Scientist: What holds the starting antibody Fv against this bacterial cupin domain-containing protein?

Target: MMVRVEFDAGAVGAVHAHPHTQVTYVESGEFDVIIDGVETRLGPGDSFFVAPNLDHGAVCRKAGVLIDVFSPVREDFLDQDAEELY

Starting design: VH: QVQLPESGPRLVKPSETLSLTCSVSGESISSRKYLWTWIRQHPGKGLEWIGNIDYSGSTDYSPSLKTRLTISIDTSKNQFYLRLNSATAADTAVYYCARAPGKDPDDWDIGSYKTVWGQGTTVTVSS VL: DIVMTQSPLSLPVTPGEPASISCRSSQSLVDPLGLNVLDWYLQKPGQSPQLLIYLAKYQASGVPDRFSGSGSGTYFTLKISRVEAEDVGVYYCMQSYDEPWTFGQGTKVEIK

Computed backbone of the complex, before any changes:
Amino acid sequence: MMVRVEFDAGAVGAVHAHPHTQVTYVESGEFDVIIDGVETRLGPGDSFFVAPNLDHGAVCRKAGVLIDVFSPVREDFLDQDAEELY
Amino acid sequence: QVQLPESGPRLVKPSETLSLTCSVSGESISSRKYLWTWIRQHPGKGLEWIGNIDYSGSTDYSPSLKTRLTISIDTSKNQFYLRLNSATAADTAVYYCARAPGKDPDDWDIGSYKTVWGQGTTVTVSS
Amino acid sequence: DIVMTQSPLSLPVTPGEPASISCRSSQSLVDPLGLNVLDWYLQKPGQSPQLLIYLAKYQASGVPDRFSGSGSGTYFTLKISRVEAEDVGVYYCMQSYDEPWTFGQGTKVEIK
């Protein structure tokens, strides 16, 4: 499942975990990504991996776009708009 | 451009109810990204948080004001409200409404640090 | 309630020189992600407060680079690398880690 999400500067993704494997690509902007307590600053062209059930979140420093890929499908996303979910 | 003008009576008599309206323009008050907040500033003193309300009507109140305090929201008018019962001289302050980062109720919500304050309205509690 | 204590409460400055304000919380402001839920505001004379720094270290939109924040846990610092005349006003730290949200007493910055 692939989801494209737009973030304003100052947006904060809450700490959360899910059973789905996640790979995220930074299309634009600048993000501080925290995975299992480890913070990494990412920019356009960077990507990160989240193993199942790891705590992760992000701080958007410069407005931008993340492309999230989940396996298996996030069935909880199928009933909602992606912008509202972030 | 988001704006949050405060409105209501500038003079309130002791024991009466202090009532204020915050009118939100430039965005919908129904956003899950934000909390809608009341804050006041006493004359010559610092800032005091009063309470929050979210799009669903869920409230959080300062414990010191909780027994006299009601915050409410009307999403159809894009407004939220402050009601403080049994006013005293200690309630004399500049009252601000603000847009604050939302809480994270589940995996999908993201708080946003795009805090905006209204211009403030002075309320005097005096006979 | 989390008590926020600022130092100094009054800070006379000379334009062009650095300035520093500290804020101490009565308990840790670190959330489960490791972020410090501590913000800095400036209230210029006759204006409402404006956000300068969020989560201890991130500049709000439109805030000049001369403003920076640092610190972790219970001790935080706002620095102005070169003070300008427009920087006068009252600076507040605020925590929204736990309710009630609480502010420091304020630091009045004024030109000598």
């Amino acid at each position: 499942m692939m989801v494209r999400v737009e973030f304003d500067a100052g947006a904060v993704g809450a700490v959360h975990a899910h059973p789905h494997t996640q790979v995220t690509y930074v299309e634009s902007g600048e993000f501080d990504v925290i995975i299992d307590g480890v913070e990494t600053r990412l920019g356009p062209g960077d990507s990160f991996f989240v193993a199942p059930n790891l705590d992760h979140g992000a701080v958007c420093r410069k407005a931008g776009v993340l492309i999230d890929v989940f396996s298996p499908v996030r069935e909880d996303f199928l009933d909602q708009d992606a912008e509202e979910l972030y | 451009q988001v704006q949050l003008p405060e409105s209501g009576p500038r003079l309130v008599k002791p024991s009466e109810t202090l009532s204020l309206t915050c009118s939100v323009s430039g965005e919908s008050i129904s956003s899950r990204k934000y909390l809608w907040t009341w804050i006041r500033q006493h004359p010559g003193k610092g800032l005091e948080w009063i309470g929050n309300i979210d799009y669903s009507g869920s409230t959080d109140y300062s414990p010191s004001l909780k027994t006299r305090l009601t915050i409410s929201i009307d999403t159809s008018k894009n407004q939220f409200y402050l009601r403080l019962n049994s006013a005293t001289a200690a309630d004399t302050a500049v009252y601000y409404c603000a847009r604050a980062p939302g809480k994270d109720p589940d995996d999908w919500d993201i708080g946003s640090y795009k805090t905006v304050w209204g211009q403030g309205t002075t309320v005097t509690v005096s006979s | 309630d989390i008590v926020m204590t600022q130092s100094p409460l009054s800070l006379p400055v000379t334009p062009g020189e650095p300035a520093s304000i500290s804020c101490r919380s009565s308990q840790s402001l670190v959330d489960p992600l490791g972020l410090n839920v501590l913000d800095w505001y400036l209230q210029k004379p006759g204006q409402s407060p404006q956000l300068l720094i969020y989560l201890a270290k991130y500049q709000a939109s439109g805030v000049p680079d001369r403003f920076s924040g640092s610190g972790s846990g219970t001790y935080f610092t706002l620095k102005i690398s070169r003070v300008e005349a427009e920087d006068v006003g009252v600076y507040y730290c605020m925590q929204s880690y736990d309710e009630p949200w609480t502010f420091g007493q304020g630091t009045k910055v004024e030109i000598k």

Colleague: All structures and outcomes here are computed predictions, with no lab measurements behind them. HC and LC mark the antibody's heavy and light chains, each numbered sequentially. CDR-H3 pairs its backbone with target Gly10 and Val12, while the LC loops cover a hydrophobic patch around target Ile34 and Val59 and reach the acidic Asp32 and Glu39 nearby.

Scientist: What does the first trial, HC Asp107→Glu, do?

Colleague: The aspartate grazes target His16 and Arg74. Lengthening it is predicted to be harmless but no help. Glutamate finds no lasting partner, and the starting design remains the current lead.

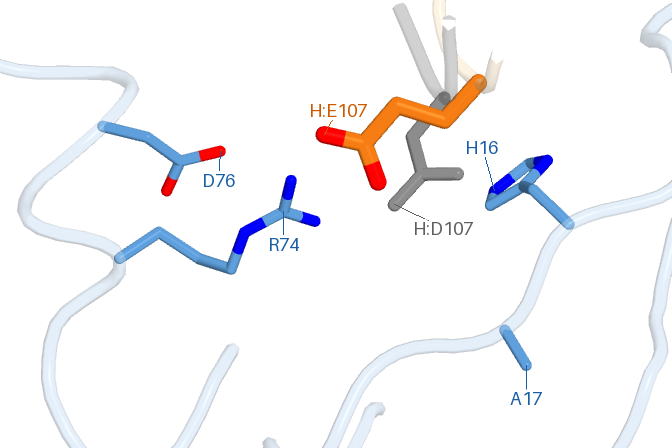
HC Asp107→Glu near target His16 and Arg74, with old side chains gray, new ones orange and target residues blue. These views use one predicted model apiece and draw its polar contacts as dashes; the description keeps to bonds found in a majority of the models.

Scientist: And HC Asp104→Val, HC Trp108→Leu and LC Tyr54→Val together?

Colleague: Only the tyrosine has a steady contact, resting on target Gly10 and hydrogen-bonding to its backbone. The calculation strongly disfavors the trio. No reliable pose emerges, and no single mutation can be blamed.

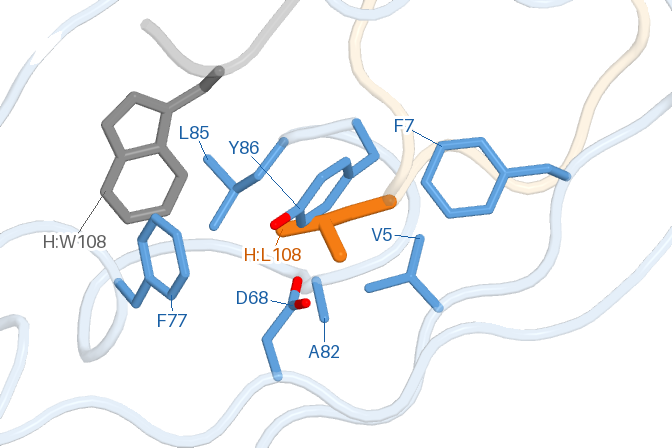
HC Trp108→Leu, overlaid on the earlier pose near target Val5 and Phe7.

Scientist: What about LC Tyr54→His alone?

Colleague: Changing that same partner of target Gly10 is predicted to be very harmful. The antibody cannot be placed with confidence, perhaps because histidine, like valine, lacks tyrosine's reach to the backbone.

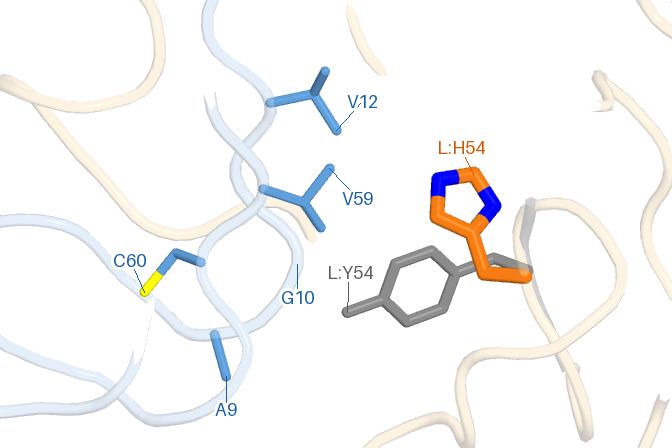
LC Tyr54→His, overlaid on the earlier pose near target Gly10 and Cys60.

Scientist: How does the charge reversal HC Lys114→Glu fare?

Colleague: The lysine forms a salt bridge with target Asp8. The reversal is predicted to be helpful and enters the current lead. Glutamate lies against target Ala9, while HC Ser112 gains a hydrogen bond to that alanine's backbone and contact with target Gly10. A better-seated loop may outweigh the lost bridge.

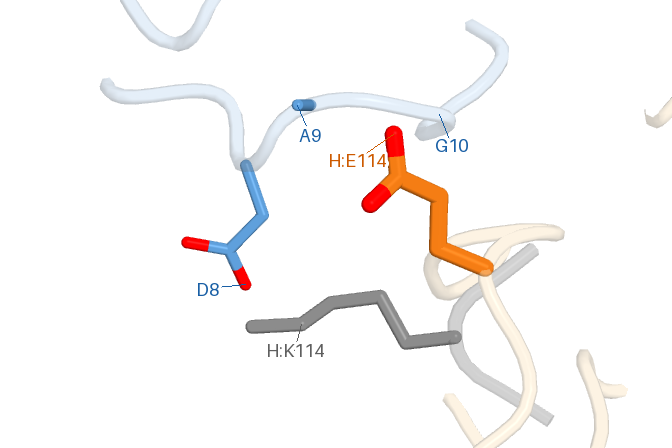
HC Lys114→Glu beside target Asp8, Ala9 and Gly10.

Scientist: And HC Glu114→Met from there?

Colleague: Giving up the glutamate on target Ala9 is strongly disfavored. Methionine makes no stable contact, the pose shifts, and HC Ser112 loses its new interactions. This suggests that glutamate positions the loop in a way a flexible hydrophobic chain cannot.

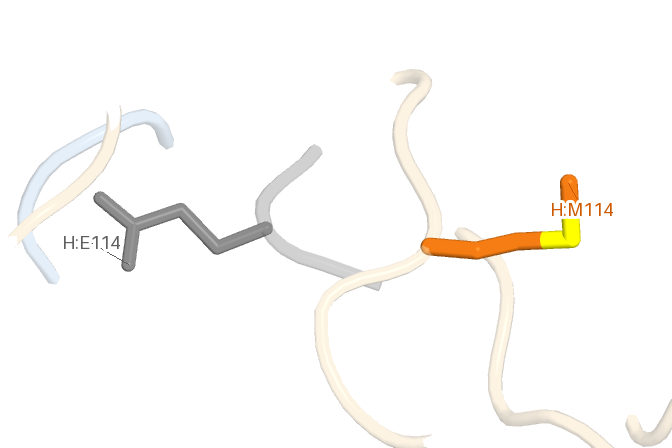
HC Glu114→Met, with the previous binder overlaid on the new pose.

Scientist: What comes of combining HC Tyr34→Asp, HC Glu114→Phe and LC Leu33→Lys?

Colleague: The tyrosine brushes target Asp8, the glutamate meets target Ala9, and the leucine covers target Val15 and Ile34. The set is predicted to be very harmful, leaving no trustworthy pose. A charge on the hydrophobic patch or the loss of glutamate could be responsible.

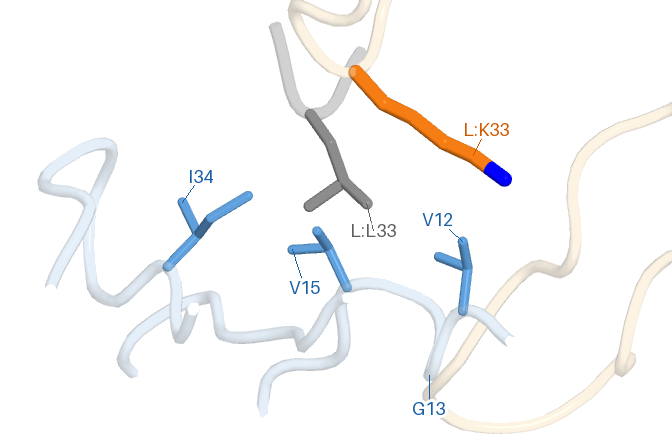
LC Leu33→Lys, overlaid on the earlier pose near target Val15 and Ile34.

Scientist: How about HC Asp106→Lys?

Colleague: This aspartate has no regular partner on the target, and the swap is neither favored nor disfavored. Lysine only skims target Leu85, probably too lightly to matter, and is not kept.

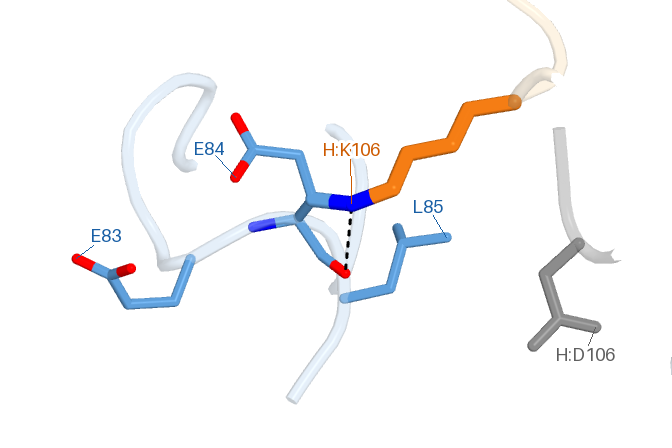
HC Asp106→Lys near target Glu83, Glu84 and Leu85, with the previous binder overlaid on the new pose.

Scientist: And HC Ile110→Ala?

Colleague: In the current lead, the isoleucine lightly touches target Ala11, Val12 and Ala14. Trimming it is predicted to be harmless, without gain, so isoleucine stays. Alanine sits just as loosely and HC Trp108 picks up target Val5, so bulk seems dispensable here.

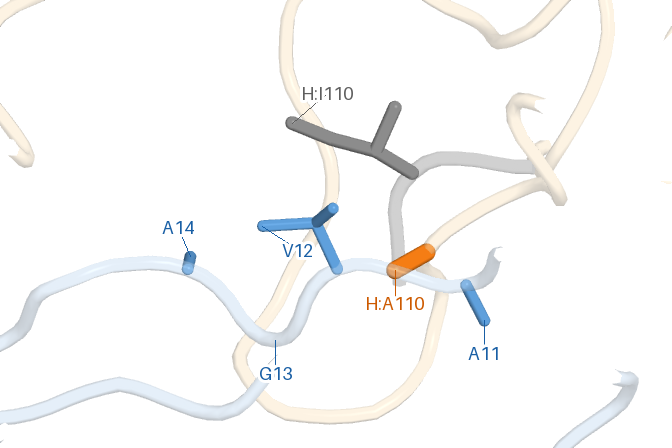
HC Ile110→Ala along target Ala11 to Ala14.

Scientist: What happens with LC Ser61→Gly?

Colleague: The serine just reaches target Ala9. The calculation is indifferent, and the current lead stands. Glycine drops that faint contact, which apparently contributes little.

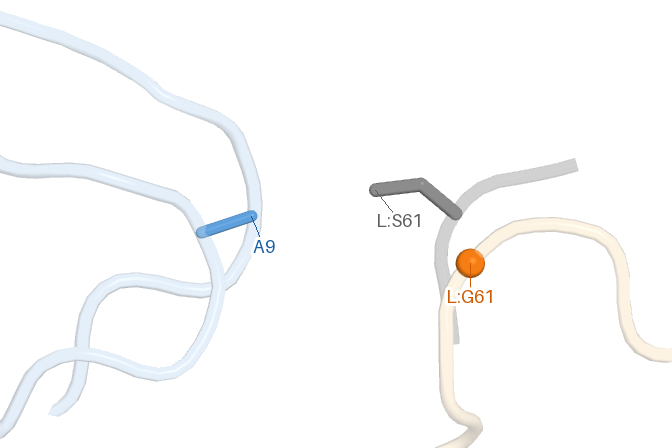
LC Ser61→Gly near target Ala9.

Scientist: Suppose HC Arg32→Asn, HC Ser112→Thr and HC Tyr113→Pro come together?

Colleague: The arginine has no steady contact, but the serine bonds to the backbone of target Ala9, and the tyrosine pairs backbones with target Gly10 while leaning on Val12 beside it. This trial is heavily disfavored and yields no dependable pose. Proline lacks a backbone NH and could break the pairing, though its effect is not isolated.

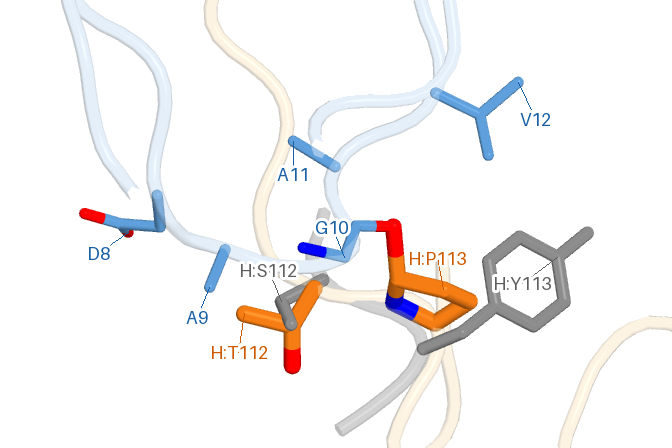
HC Ser112→Thr and HC Tyr113→Pro beside target Asp8 to Val12.

Scientist: And HC Ser112→Val by itself?

Colleague: Besides bonding to target Ala9, the serine rests on target Gly10. Replacing it is predicted to be harmful. Valine touches target Ala11 instead and has no hydroxyl, so the lost hydrogen bond is a likely cause.

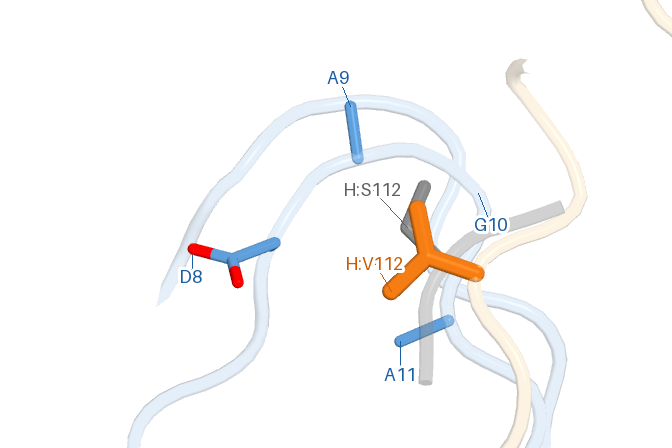
HC Ser112→Val near target Ala9, Gly10 and Ala11.

Scientist: What does LC Pro32→Trp do?

Colleague: The proline makes no sustained contact. Tryptophan is favored by the calculation and joins the current lead. It spreads over target Ala14, Val15, His16 and Asp55, while LC Leu33 trades target Val15 for Ala14 and His56. The broad ring probably helps by covering surface that proline leaves open.

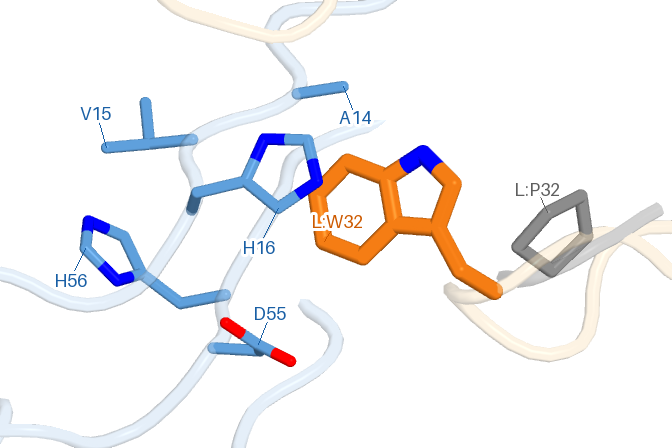
LC Pro32→Trp beside target Ala14, Val15, His16 and Asp55.

Scientist: What of HC Lys33→Gly, HC Tyr34→His and HC Asp109→Phe?

Colleague: The lysine and tyrosine graze target Asp8, and the aspartate grazes target Val12 and Gly13. Together the mutations are predicted to be helpful, and all are carried forward. Glycine and histidine have no steady partners, but phenylalanine settles against target Phe7 and Ala11, and HC Trp108 gains a backbone hydrogen bond with target Ala14. Aromatic packing is a plausible reason, although the credit belongs to the group.

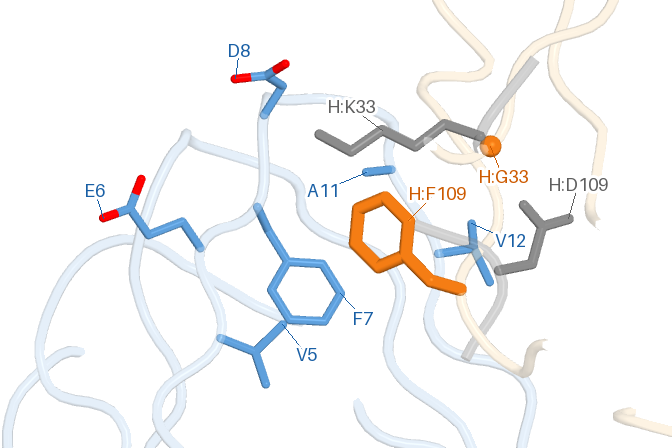
HC Asp109→Phe and HC Lys33→Gly near target Phe7, Asp8 and Ala11.

Scientist: How does HC Gly111→Ala turn out?

Colleague: The glycine lies loosely along target Gly10 to Val12. The calculation disfavors alanine. It gains a backbone hydrogen bond with target Val12, but HC Trp108 loses its packing against target Phe7 and Gly13 and its bond to target Ala14. Even a methyl group may reshape the loop.

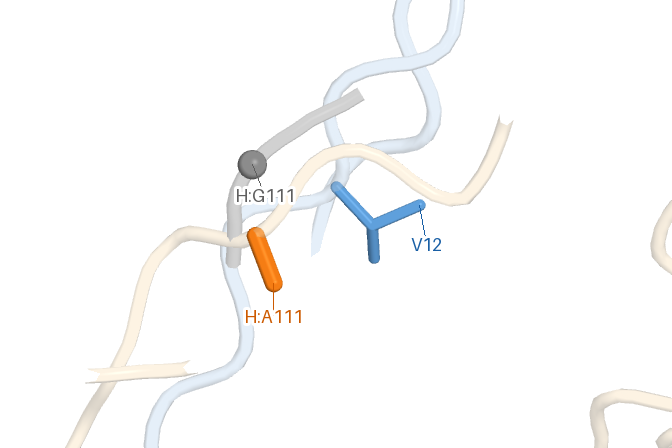
HC Gly111→Ala beside target Val12.

Scientist: And HC Gly111→His?

Colleague: Putting histidine in place of that lightly touching glycine is also predicted to be harmful. The same bond to target Val12 appears, HC Trp108 again loses target Phe7 and Ala14, and HC Phe109 leaves target Phe7 too. With both small and large replacements disfavored, the loop probably needs glycine's backbone freedom.

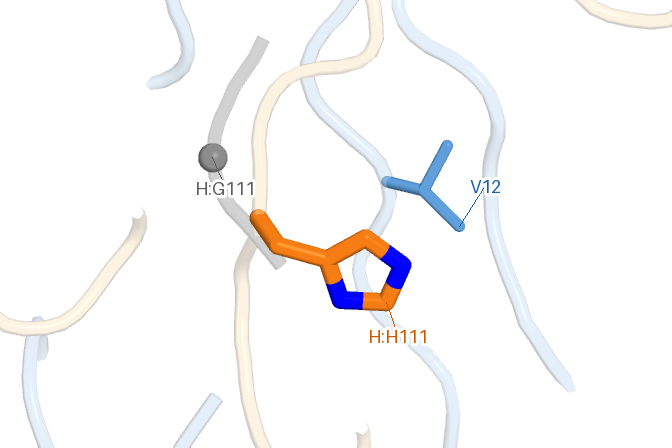
HC Gly111→His beside target Val12.

Scientist: What about LC Tyr58→Phe?

Colleague: The tyrosine hydrogen-bonds to target Asp32 and Glu39, with its ring against target Asp32, Val59 and Arg61. Removing the hydroxyl is disfavored. The packing survives but the hydrogen bonds vanish, which points to them as the reason.

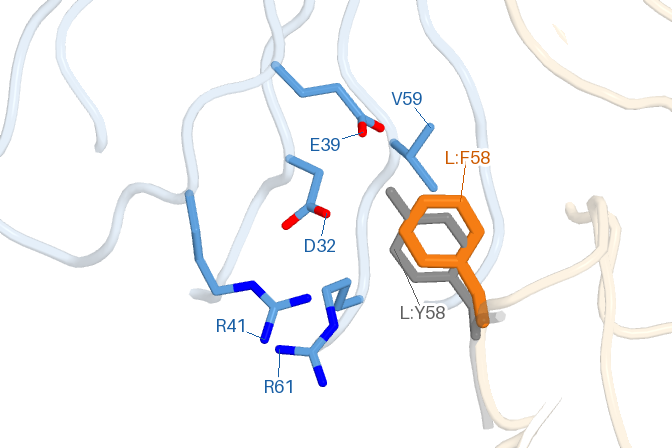
LC Tyr58→Phe among target Asp32, Glu39, Val59 and Arg61.

Scientist: And HC Ile110→Arg with LC Leu33→Met and LC Tyr58→Leu?

Colleague: The isoleucine now rests on target Val12 and pairs with its backbone, the leucine meets target Ala14, His56 and Gly57, and the tyrosine holds those acids. The combination is predicted to be very harmful, with no convincing pose. Losing the tyrosine probably contributes, but the effects cannot be separated.

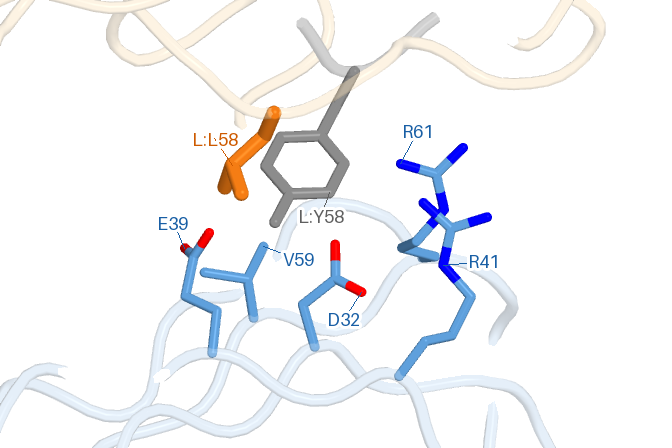
LC Tyr58→Leu among target Asp32, Glu39, Val59 and Arg61.

Scientist: Which design is best overall?

Colleague: The one carrying HC Lys33→Gly, HC Tyr34→His, HC Asp109→Phe, HC Lys114→Glu and LC Pro32→Trp. It is strongly favored over the start, and its interface is predicted with confidence.

Its sequence: VH: QVQLPESGPRLVKPSETLSLTCSVSGESISSRGHLWTWIRQHPGKGLEWIGNIDYSGSTDYSPSLKTRLTISIDTSKNQFYLRLNSATAADTAVYYCARAPGKDPDDWFIGSYETVWGQGTTVTVSS VL: DIVMTQSPLSLPVTPGEPASISCRSSQSLVDWLGLNVLDWYLQKPGQSPQLLIYLAKYQASGVPDRFSGSGSGTYFTLKISRVEAEDVGVYYCMQSYDEPWTFGQGTKVEIK

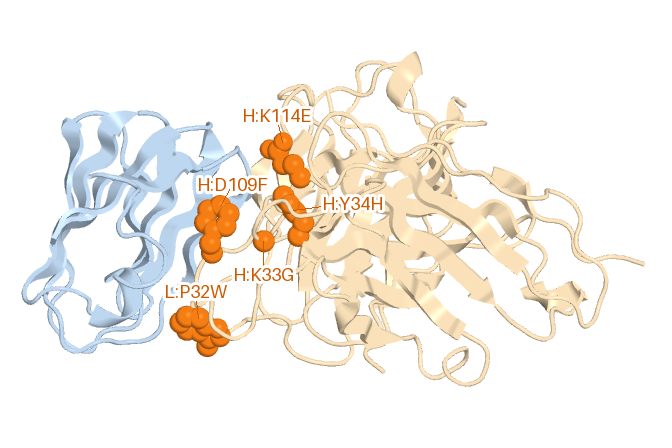
The whole final complex, with the target pale blue, the binder pale orange and changed side chains as orange spheres.

Scientist: So what does this target want from a binder?

Colleague: The predictions favor a CDR-H3 that hydrogen-bonds along the target's backbone from Ala9 to Ala14, supported by flexible HC Gly111, small polar HC Ser112, the backbone of HC Tyr113 and acidic HC Glu114. They also favor aromatic cover, with HC Trp108 and HC Phe109 around target Phe7, and LC Trp32 over target Val15 and His16.

In the best model, LC Leu33 and LC Leu35 add hydrophobic packing, LC Tyr54 rests on target Gly10 and bonds to the backbone of target Cys60, and LC Lys57 and the hydroxyl of LC Tyr58 meet the target's acids.

The predictions argue against replacing either of those LC tyrosines, enlarging HC Gly111, or making HC Ser112 or HC Glu114 hydrophobic. Proline in the paired backbone and charge on the hydrophobic patch are also suspect, though only from combined mutations.